# A minibinder against the β-strand surface of a Paenibacillus DUF1871 protein

The target was a DUF1871 domain-containing protein from Paenibacillus, possibly one domain of a longer chain. The site lay mainly on β-strands bearing aliphatic and aromatic side chains, with acidic residues around them.

Target sequence: MSIIQIITTWDPQNLMTHAPDDEYDYEAKRIENCMIFVESEEDLSERIKQVFFEQFGDDFTKSLEECLKIAKQIIVSDFIINVKVNNKKIYLIEGRKYKFKFNDPEISFNNMIAEVMHIHWIDEDNGENLFYIYVREQKEDYLISVDELLEINNAF

Starting binder, a helical chain of 66 residues: LKEIVKEFKKMSEEEAIELGKEYKDKFRKGRIKDPEDQLIMLLLIYKLGPKRDKKKVEKIMDKILN

Backbone model:
Amino acid sequence: MSIIQIITTWDPQNLMTHAPDDEYDYEAKRIENCMIFVESEEDLSERIKQVFFEQFGDDFTKSLEECLKIAKQIIVSDFIINVKVNNKKIYLIEGRKYKFKFNDPEISFNNMIAEVMHIHWIDEDNGENLFYIYVREQKEDYLISVDELLEINNAF
Amino acid sequence: LKEIVKEFKKMSEEEAIELGKEYKDKFRKGRIKDPEDQLIMLLLIYKLGPKRDKKKVEKIMDKILN
């Protein structure tokens, strides 16, 4: 499932019986783009409300509580990768492109754009997260751990 | 989970290489989601992966294999 599928199923403007299947693509894309800046479910709920209010104005009548239900549904989804980089909680979208900056600047793929994929592994003692990135420029996969990252940014 | 580790240890190197090709393809298609497939992927990285990747999984594998 994806953010666009969650938003389309929610159908907050009651449009999907009479609209193209891509009716909410714009709103969903804006929400996807902001995910890396979101710090909590509450923060995501406010951004969802803002995106829809900017697009539909007073015709958007869903409460912040309804937006929070959608935010919770998004954040707990298996396509969301939850990592902590330098004590900052970051939500990533599996398969989406990001720019990865590493603590070791001599790594050959430092500051390169990569697609994120993950293997969920919870070490009960340390809570380490391991995931793969695909660096398209190099056509290579790399296994990385969260402790070697300095920051992660949107690719654009 | 222990049965998967036991079966993996019985595999020949040739069998492990073929399984690694299968799991690399599954990984690129986003099909490594359940705990059993994730464990097999970690075992394959530990056995066959590049040195850098082996080091990353080594701590986890020591806990699983002990």
């Amino acid at each position: 499932m994806s953010i666009i599928q969650i938003i389309t199923t929610w159908d907050p403007q009651n449009l999907m019986t009479h609209a193209p299947d891509d009716e909410y693509d714009y709103e969903a894309k804006r929400i996807e783009n902001c995910m890396i800046f979101v710090e909590s479910e509450e923060d995501l709920s406010e951004r969802i409300k803002q995106v829809f209010f900017e697009q539909f104005g007073d015709d958007f009548t869903k409460s912040l509580e309804e937006c929070l239900k959608i935010a919770k549904q998004i954040i707990v989804s298996d396509f969301i990768i939850n990592v902590k980089v330098n004590n900052k909680k970051i939500y990533l979208i599996e398969g989406r492109k990001y720019k990865f900056k590493f603590n070791d600047p001599e790594i050959s793929f430092n500051n390169m754009i990569a697609e994120v994929m993950h293997i969920h592994w919870i070490d009960e003692d340390n809570g380490e997260n391991l995931f793969y990135i695909y660096v398209r420029e190099q056509k290579e996969d790399y296994l990385i751990s969260v402790d070697e990252l300095l920051e992660i940014n949107n690719a654009f | 989970l222990k049965e998967i580790v036991k079966e993996f240890k019985k595999m020949s190197e040739e069998e492990a290489i073929e399984l690694g090709k299968e799991y690399k393809d599954k990984f690129r298609k986003g099909r490594i989601k359940d705990p059993e497939d994730q464990l097999i992927m970690l075992l394959l990285i530990y056995k066959l992966g590049p040195k850098r990747d082996k080091k990353k999984v080594e701590k986890i594998m020591d806990k699983i294999l002990n």

All structures and binding effects described here were computed with a model, not measured. Each step edited the parent, the best design up to that point, and was carried forward only if it improved the prediction. Residues numbered up to 66 below belong to the binder, and all higher numbers to the target.

## Helices 2 and 4 against the strands

The first step combined Phe27Leu and Asp53Ser. Phe27, in helix 2, had rested on the target's Met117, Ile119 and Tyr132, and Asp53, in helix 4, on Leu143. Predicted binding was essentially unchanged. Leucine lost Ile119 and serine only grazed Leu143, but new polar links, from Lys24 to Asp141 and from Lys56 to Ser145, may have compensated.

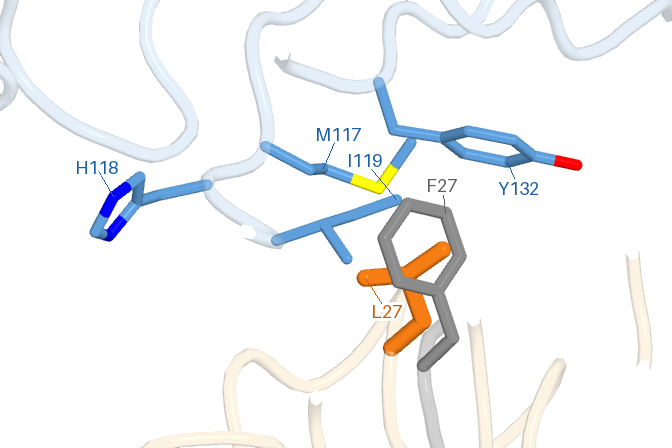
Phe27Leu, with the old side chain gray, the new one orange, and target Met117, His118, Ile119 and Tyr132 blue. Dashes in these pictures mark polar contacts in a single prediction; only those that persist from model to model count as bonds in the text.

Next came Ile45Ala and Lys56Ile. Ile45 had touched Tyr132 and Leu143, while Lys56 lay across Leu130, Leu143 and Ile144 and paired with Glu148. The edits were predicted to strengthen binding and were kept. Ala45 hardly reached the target, whereas Ile56 met Leu130, Leu143 and Ser145, and Leu1 and Leu39 picked up Trp121. Isoleucine plausibly suited this leucine patch better than a charged side chain, although neither edit was tested alone.

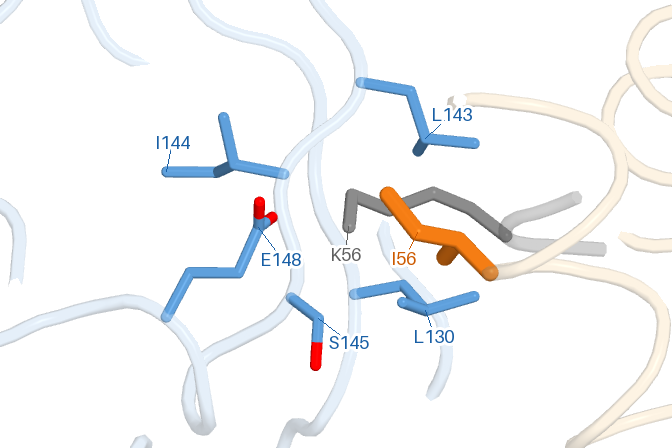
Lys56Ile beside target Leu130, Leu143, Ile144, Ser145 and Glu148.

## The binder loop and the flanks of the site

Gly30Ala was tried with Arg52Leu. Gly30 had brushed His118, and Arg52 had formed a hydrogen bond to the Leu143 backbone and a salt bridge with Glu148. By the model, this variant was less likely to bind, and its placement was uncertain. Leucine could supply neither polar interaction, and alanine may also have restricted the loop.

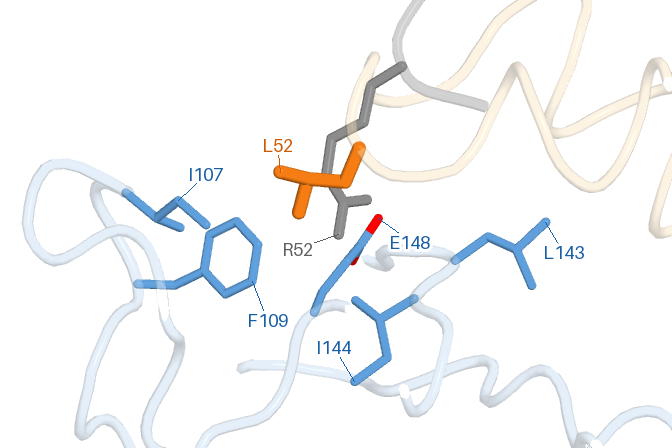
Arg52Leu among target Ile107, Phe109, Leu143, Ile144 and Glu148.

The fourth step made Ile32Val and Lys59Leu. Ile32 had leaned on Ile119 while its backbone hydrogen-bonded to His118; Lys59 had only skimmed Asp147. Binding was predicted to weaken greatly, and no reliable arrangement of the complex emerged. A shorter residue 32 may have loosened the loop, but the leucine could also have been responsible.

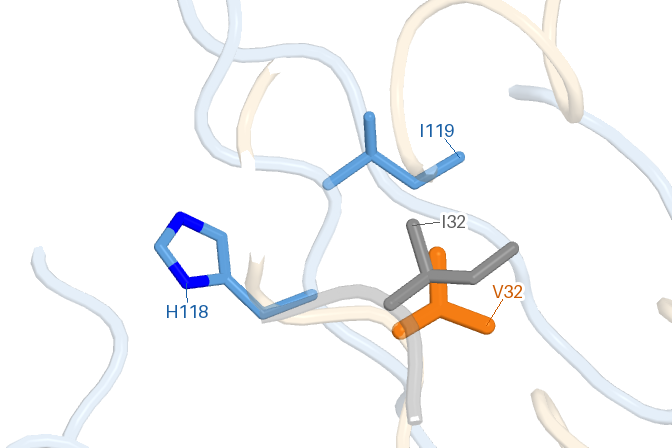
Ile32Val next to target His118 and Ile119.

Leu42Glu and Ile64Gly changed two neighbours of the target's Trp121, of which Leu42 also touched Leu130 and Leu143. The model judged binding far less likely and could not settle on a placement. Burying a carboxylate among hydrophobic groups was probably costly, while glycine removed a side chain and may have frayed helix 4.

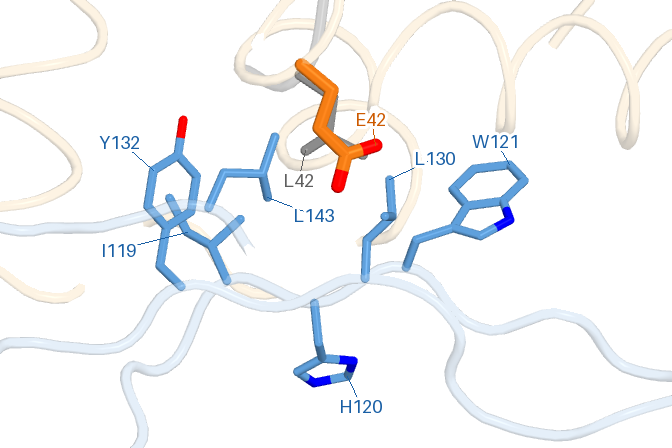
Leu42Glu laid onto the parent's pose, with target Ile119, His120, Trp121, Leu130, Tyr132 and Leu143.

Lys33Arg altered a single loop residue, one that had formed a salt bridge with Glu94. Predicted binding strengthened, and the variant became the parent. Arginine kept the bridge and added contact with His118, while Arg28 regained a bridge to Asp141 lost in the second step. The broad, flat guanidinium group probably helped one residue serve both an acid and a ring.

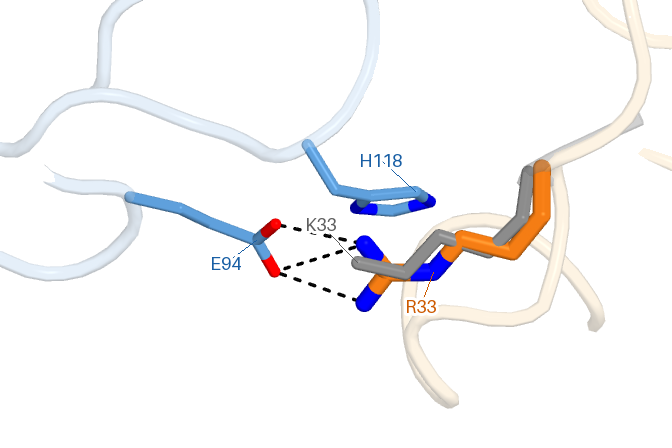
Lys33Arg with target Glu94 and His118.

Pro35Met and Lys63His followed. Pro35 had lightly touched Trp121, and Lys63 had no stable partner in this parent. Together the edits were predicted to weaken binding sharply. His63 gained a hydrogen bond to Asp123, but Met35 held no lasting contact. These changes did not explain so large a loss.

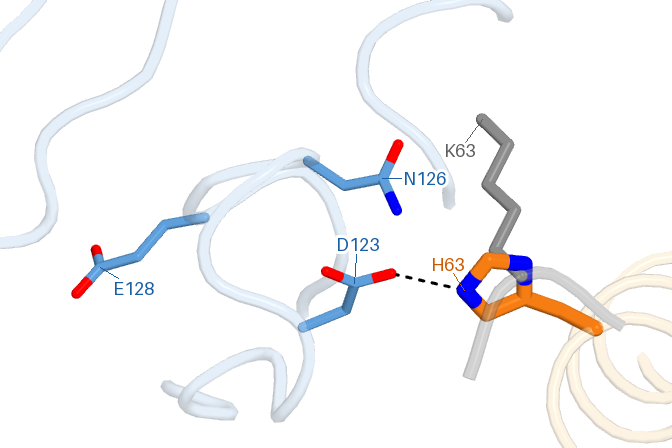
Lys63His near target Asp123, Asn126 and Glu128.

The eighth step paired Arg28Lys, at the bridge to Asp141, with Lys63Glu, at the same unengaged lysine. Binding became far less likely by the model, which gave no trustworthy pose. Glutamate may have been repelled by the target's Asp123 and Glu128, and lysine may have bridged to Asp141 less well than arginine.

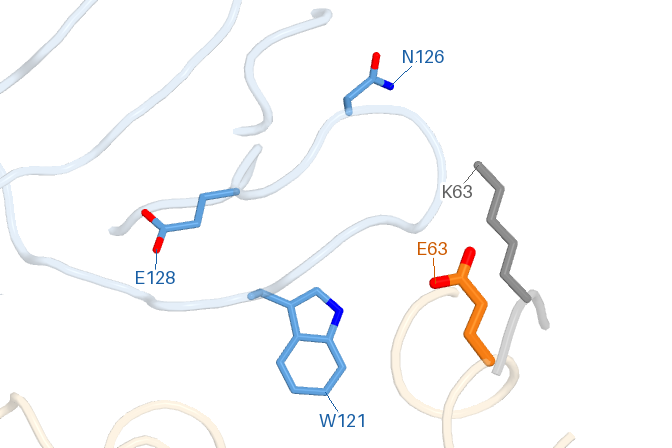
Lys63Glu near target Trp121, Asn126 and Glu128.

## Helix 3 over the hydrophobic centre

Met41Phe and Ile60Val were made together. Met41 had lain on Ile119 and Tyr132, and Ile60 on Trp121, Glu128 and Leu130. The model found the variant more likely to bind, so both edits were carried forward. Phe41 retained both partners, and Val60 kept Trp121 and Leu130. A rigid ring may have filled the space beside Tyr132 better, though the contacts revealed no clear gain.

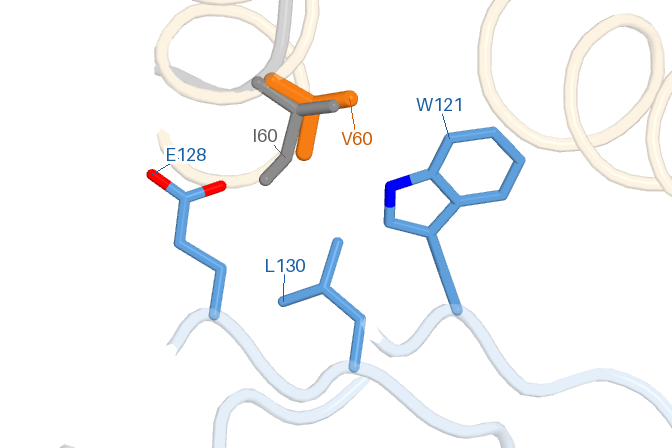
Ile60Val against target Trp121, Glu128 and Leu130.

The tenth step made Arg33Asn, at the contact with Glu94 and His118, and Phe41Met, at that with Ile119 and Tyr132. A large weakening of binding was predicted. Asn33 lost both partners and Met41 kept only Ile119. Arg31 took up Asp78, Glu94 and His118, apparently without making up the difference. Either edit, or both, could have caused the decline.

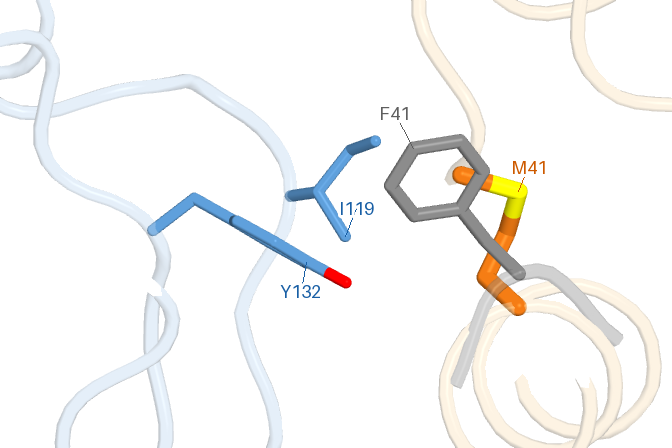
Phe41Met against target Ile119 and Tyr132.

Pro35Ile, made alone, replaced the proline at the fringe of Trp121. It left the design far less likely to bind, by the model. Yet Ile35 sat against Trp121, and Phe27, Leu42 and Ile64 all gained contacts. Since both variants lacking Pro35 fared badly, proline may have mattered for shaping the start of helix 3, a role that contacts would not reveal.

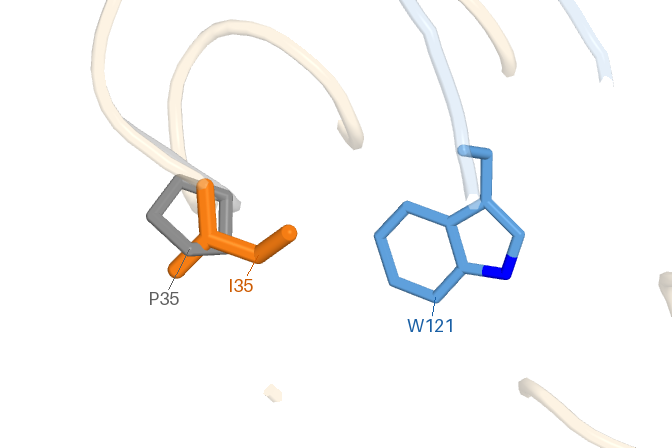
Pro35Ile beside target Trp121.

Phe27Leu was then combined with Leu42Pro. Phe27 by now touched Met117, His118, Ile119 and Asp141, and Leu42 touched Trp121 and Leu143. Predicted binding fell steeply. Leu27 merely grazed Ile119, and Pro42 kept only Trp121. Proline within a helix breaks backbone hydrogen bonding, making it the likelier cause, especially as Phe27Leu had been tolerated in an earlier parent.

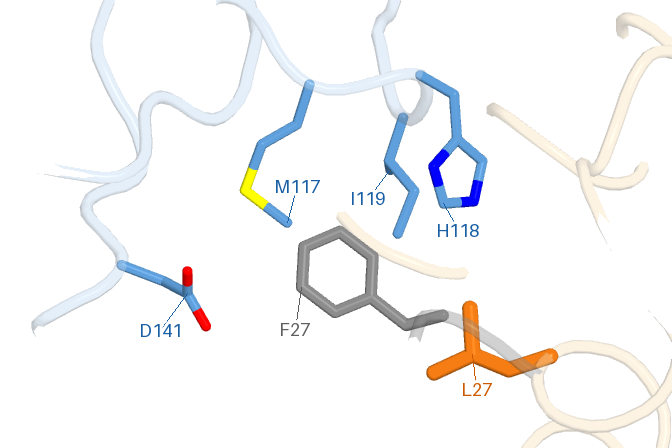
Phe27Leu with target Met117, His118, Ile119 and Asp141.

## The strand margins and the binder's periphery

Arg31Glu and Asp53Glu changed residues in slight contact with His118 and Leu143, respectively. This pair was predicted to strengthen binding and entered the parent. Glu31 remained marginal, but Glu53 lay against Leu143 and hydrogen-bonded to its backbone, while Phe27 regained Tyr132 and Gln38 met Ile119. Glutamate's extra methylene probably supplied the reach at position 53, although the charge reversal at 31 may have contributed.

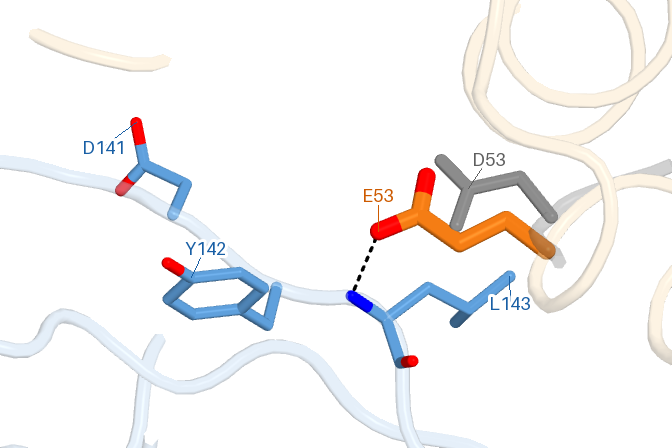
Asp53Glu alongside target Asp141, Tyr142 and Leu143.

The fourteenth step introduced Lys24Arg and Phe41His. Lys24 had paired with Asp141, and Phe41 had covered Ile119 and Tyr132. The model rated binding less likely. Arg24 lost the salt bridge, and His41 kept Tyr132 but exchanged Ile119 for a hydrogen bond to His120. Ile32 also lost its backbone bond to His118. A polar ring may have suited this hydrophobic patch poorly.

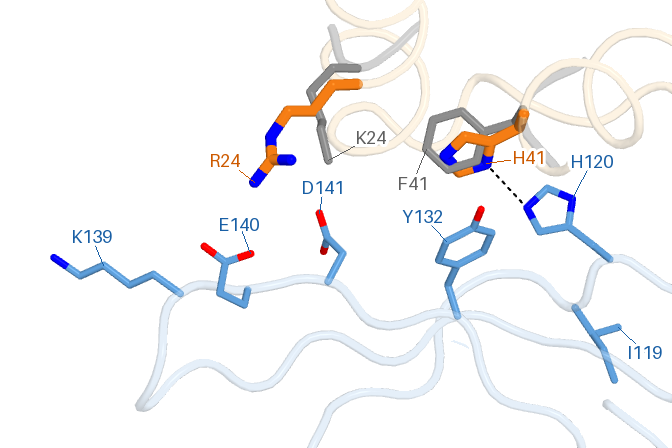
Phe41His and Lys24Arg with target Ile119, His120, Tyr132 and Asp141.

Ile17Arg and Leu48Phe altered two positions without persistent target contacts. Predicted binding stayed about level. Neither new side chain engaged the target, which probably accounted for the indifference, even though Phe27, Gln38 and Lys63 lost some packing.

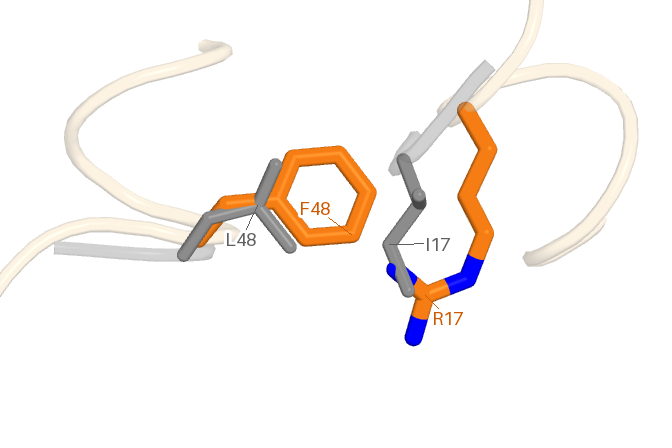
Ile17Arg and Leu48Phe, with no target residue near enough to be drawn.

Ile32Asn changed only the loop residue that held His118 through its backbone and Ile119 through packing. The edit was predicted to weaken binding. Asparagine maintained neither interaction, and Phe27 lost His118 while Phe41 lost Tyr132. The hydrophobic isoleucine had probably seated the loop so that its backbone could bond to the target.

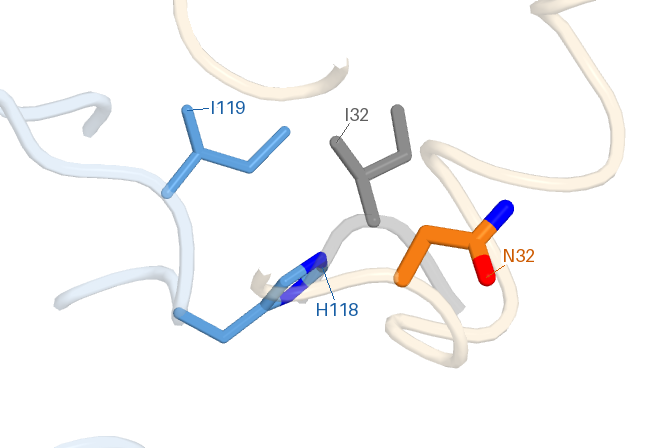
Ile32Asn next to target His118 and Ile119.

Ile17Arg, away from the interface, was next joined by Lys24Tyr, at the salt bridge to Asp141. The model saw little difference in binding. Arg17 again found no partner, while Tyr24 hydrogen-bonded to Asp141, perhaps an even exchange.

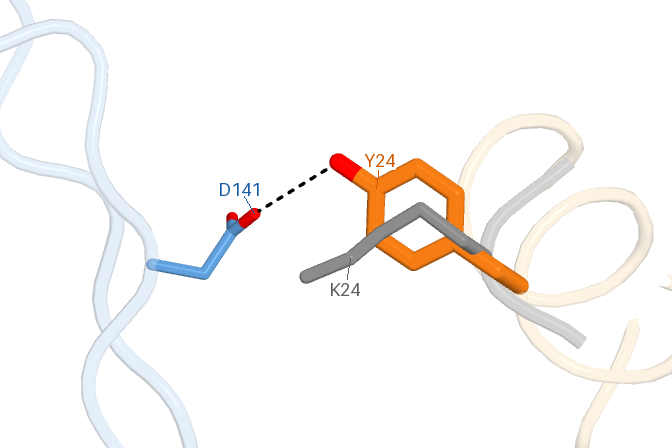
Lys24Tyr and target Asp141.

Leu44Phe enlarged a helix 3 residue that had no regular contact with the target. The predicted likelihood of binding hardly moved. Gln38 gained a hydrogen bond to the His118 backbone, but the new ring remained unengaged, presumably because it pointed away from the site.

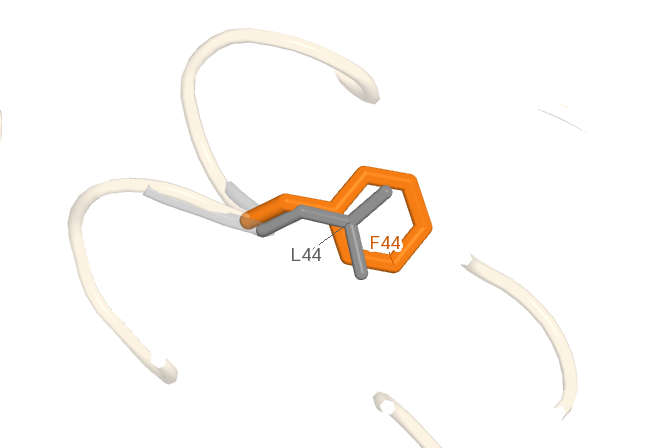
Leu44Phe, with no target residue within drawing range.

Lys24Tyr was also made alone, again replacing a partner of Asp141. It was predicted neither to strengthen nor to weaken binding appreciably. This time tyrosine scarcely reached Asp141, suggesting that neither the salt bridge nor the earlier hydrogen bond was essential.

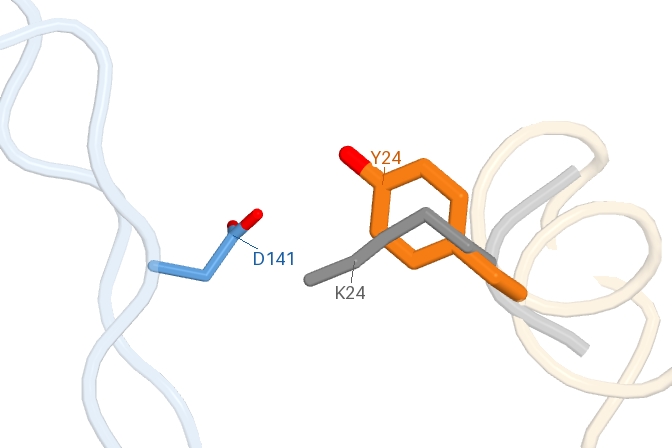
Lys24Tyr as a single edit, with target Asp141.

## The assembled interface

The best design came from the thirteenth step and carried Arg31Glu, Lys33Arg, Met41Phe, Ile45Ala, Asp53Glu, Lys56Ile and Ile60Val. By the model it was far more likely to bind than the starting design, and its interface was predicted with confidence.

Final binder: LKEIVKEFKKMSEEEAIELGKEYKDKFRKGEIRDPEDQLIFLLLAYKLGPKREKKIVEKVMDKILN

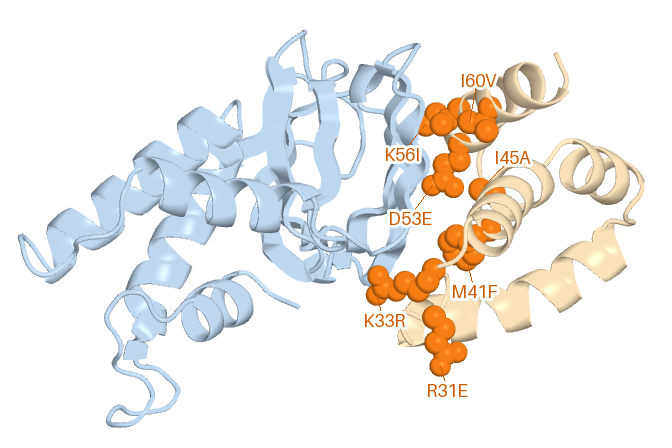
The final complex, with the target pale blue, the binder pale orange and side chains that differ from the start as orange spheres.

The predictions favored a hydrophobic cover over the target's strands: Phe27, Ile32 and Phe41 around Ile119 and Tyr132, Leu42 and Ile56 around Leu143, and Leu39, Leu42, Val60 and Ile64 on Trp121. At the margins they favored long, charged side chains, with Arg33 reaching Glu94 and His118, Arg28 pairing with Asp141, Arg52 pairing with Glu148, and both Arg52 and Glu53 bonding to the Leu143 backbone. Support was most direct for Ile32, Arg33 and Pro35, where single edits changed the outcome; the other preferences rested on paired edits or modelled contacts. Binder positions 17, 24, 44 and 48 tolerated some change.

The predictions disfavored variants with polar residues at binder positions 32, 41 or 42, helix-breaking residues at 42 or 64, an acid at 63, or the loss of arginine at 28, 33 or 52. They also favored keeping Pro35, even over a replacement that made more contact with the target.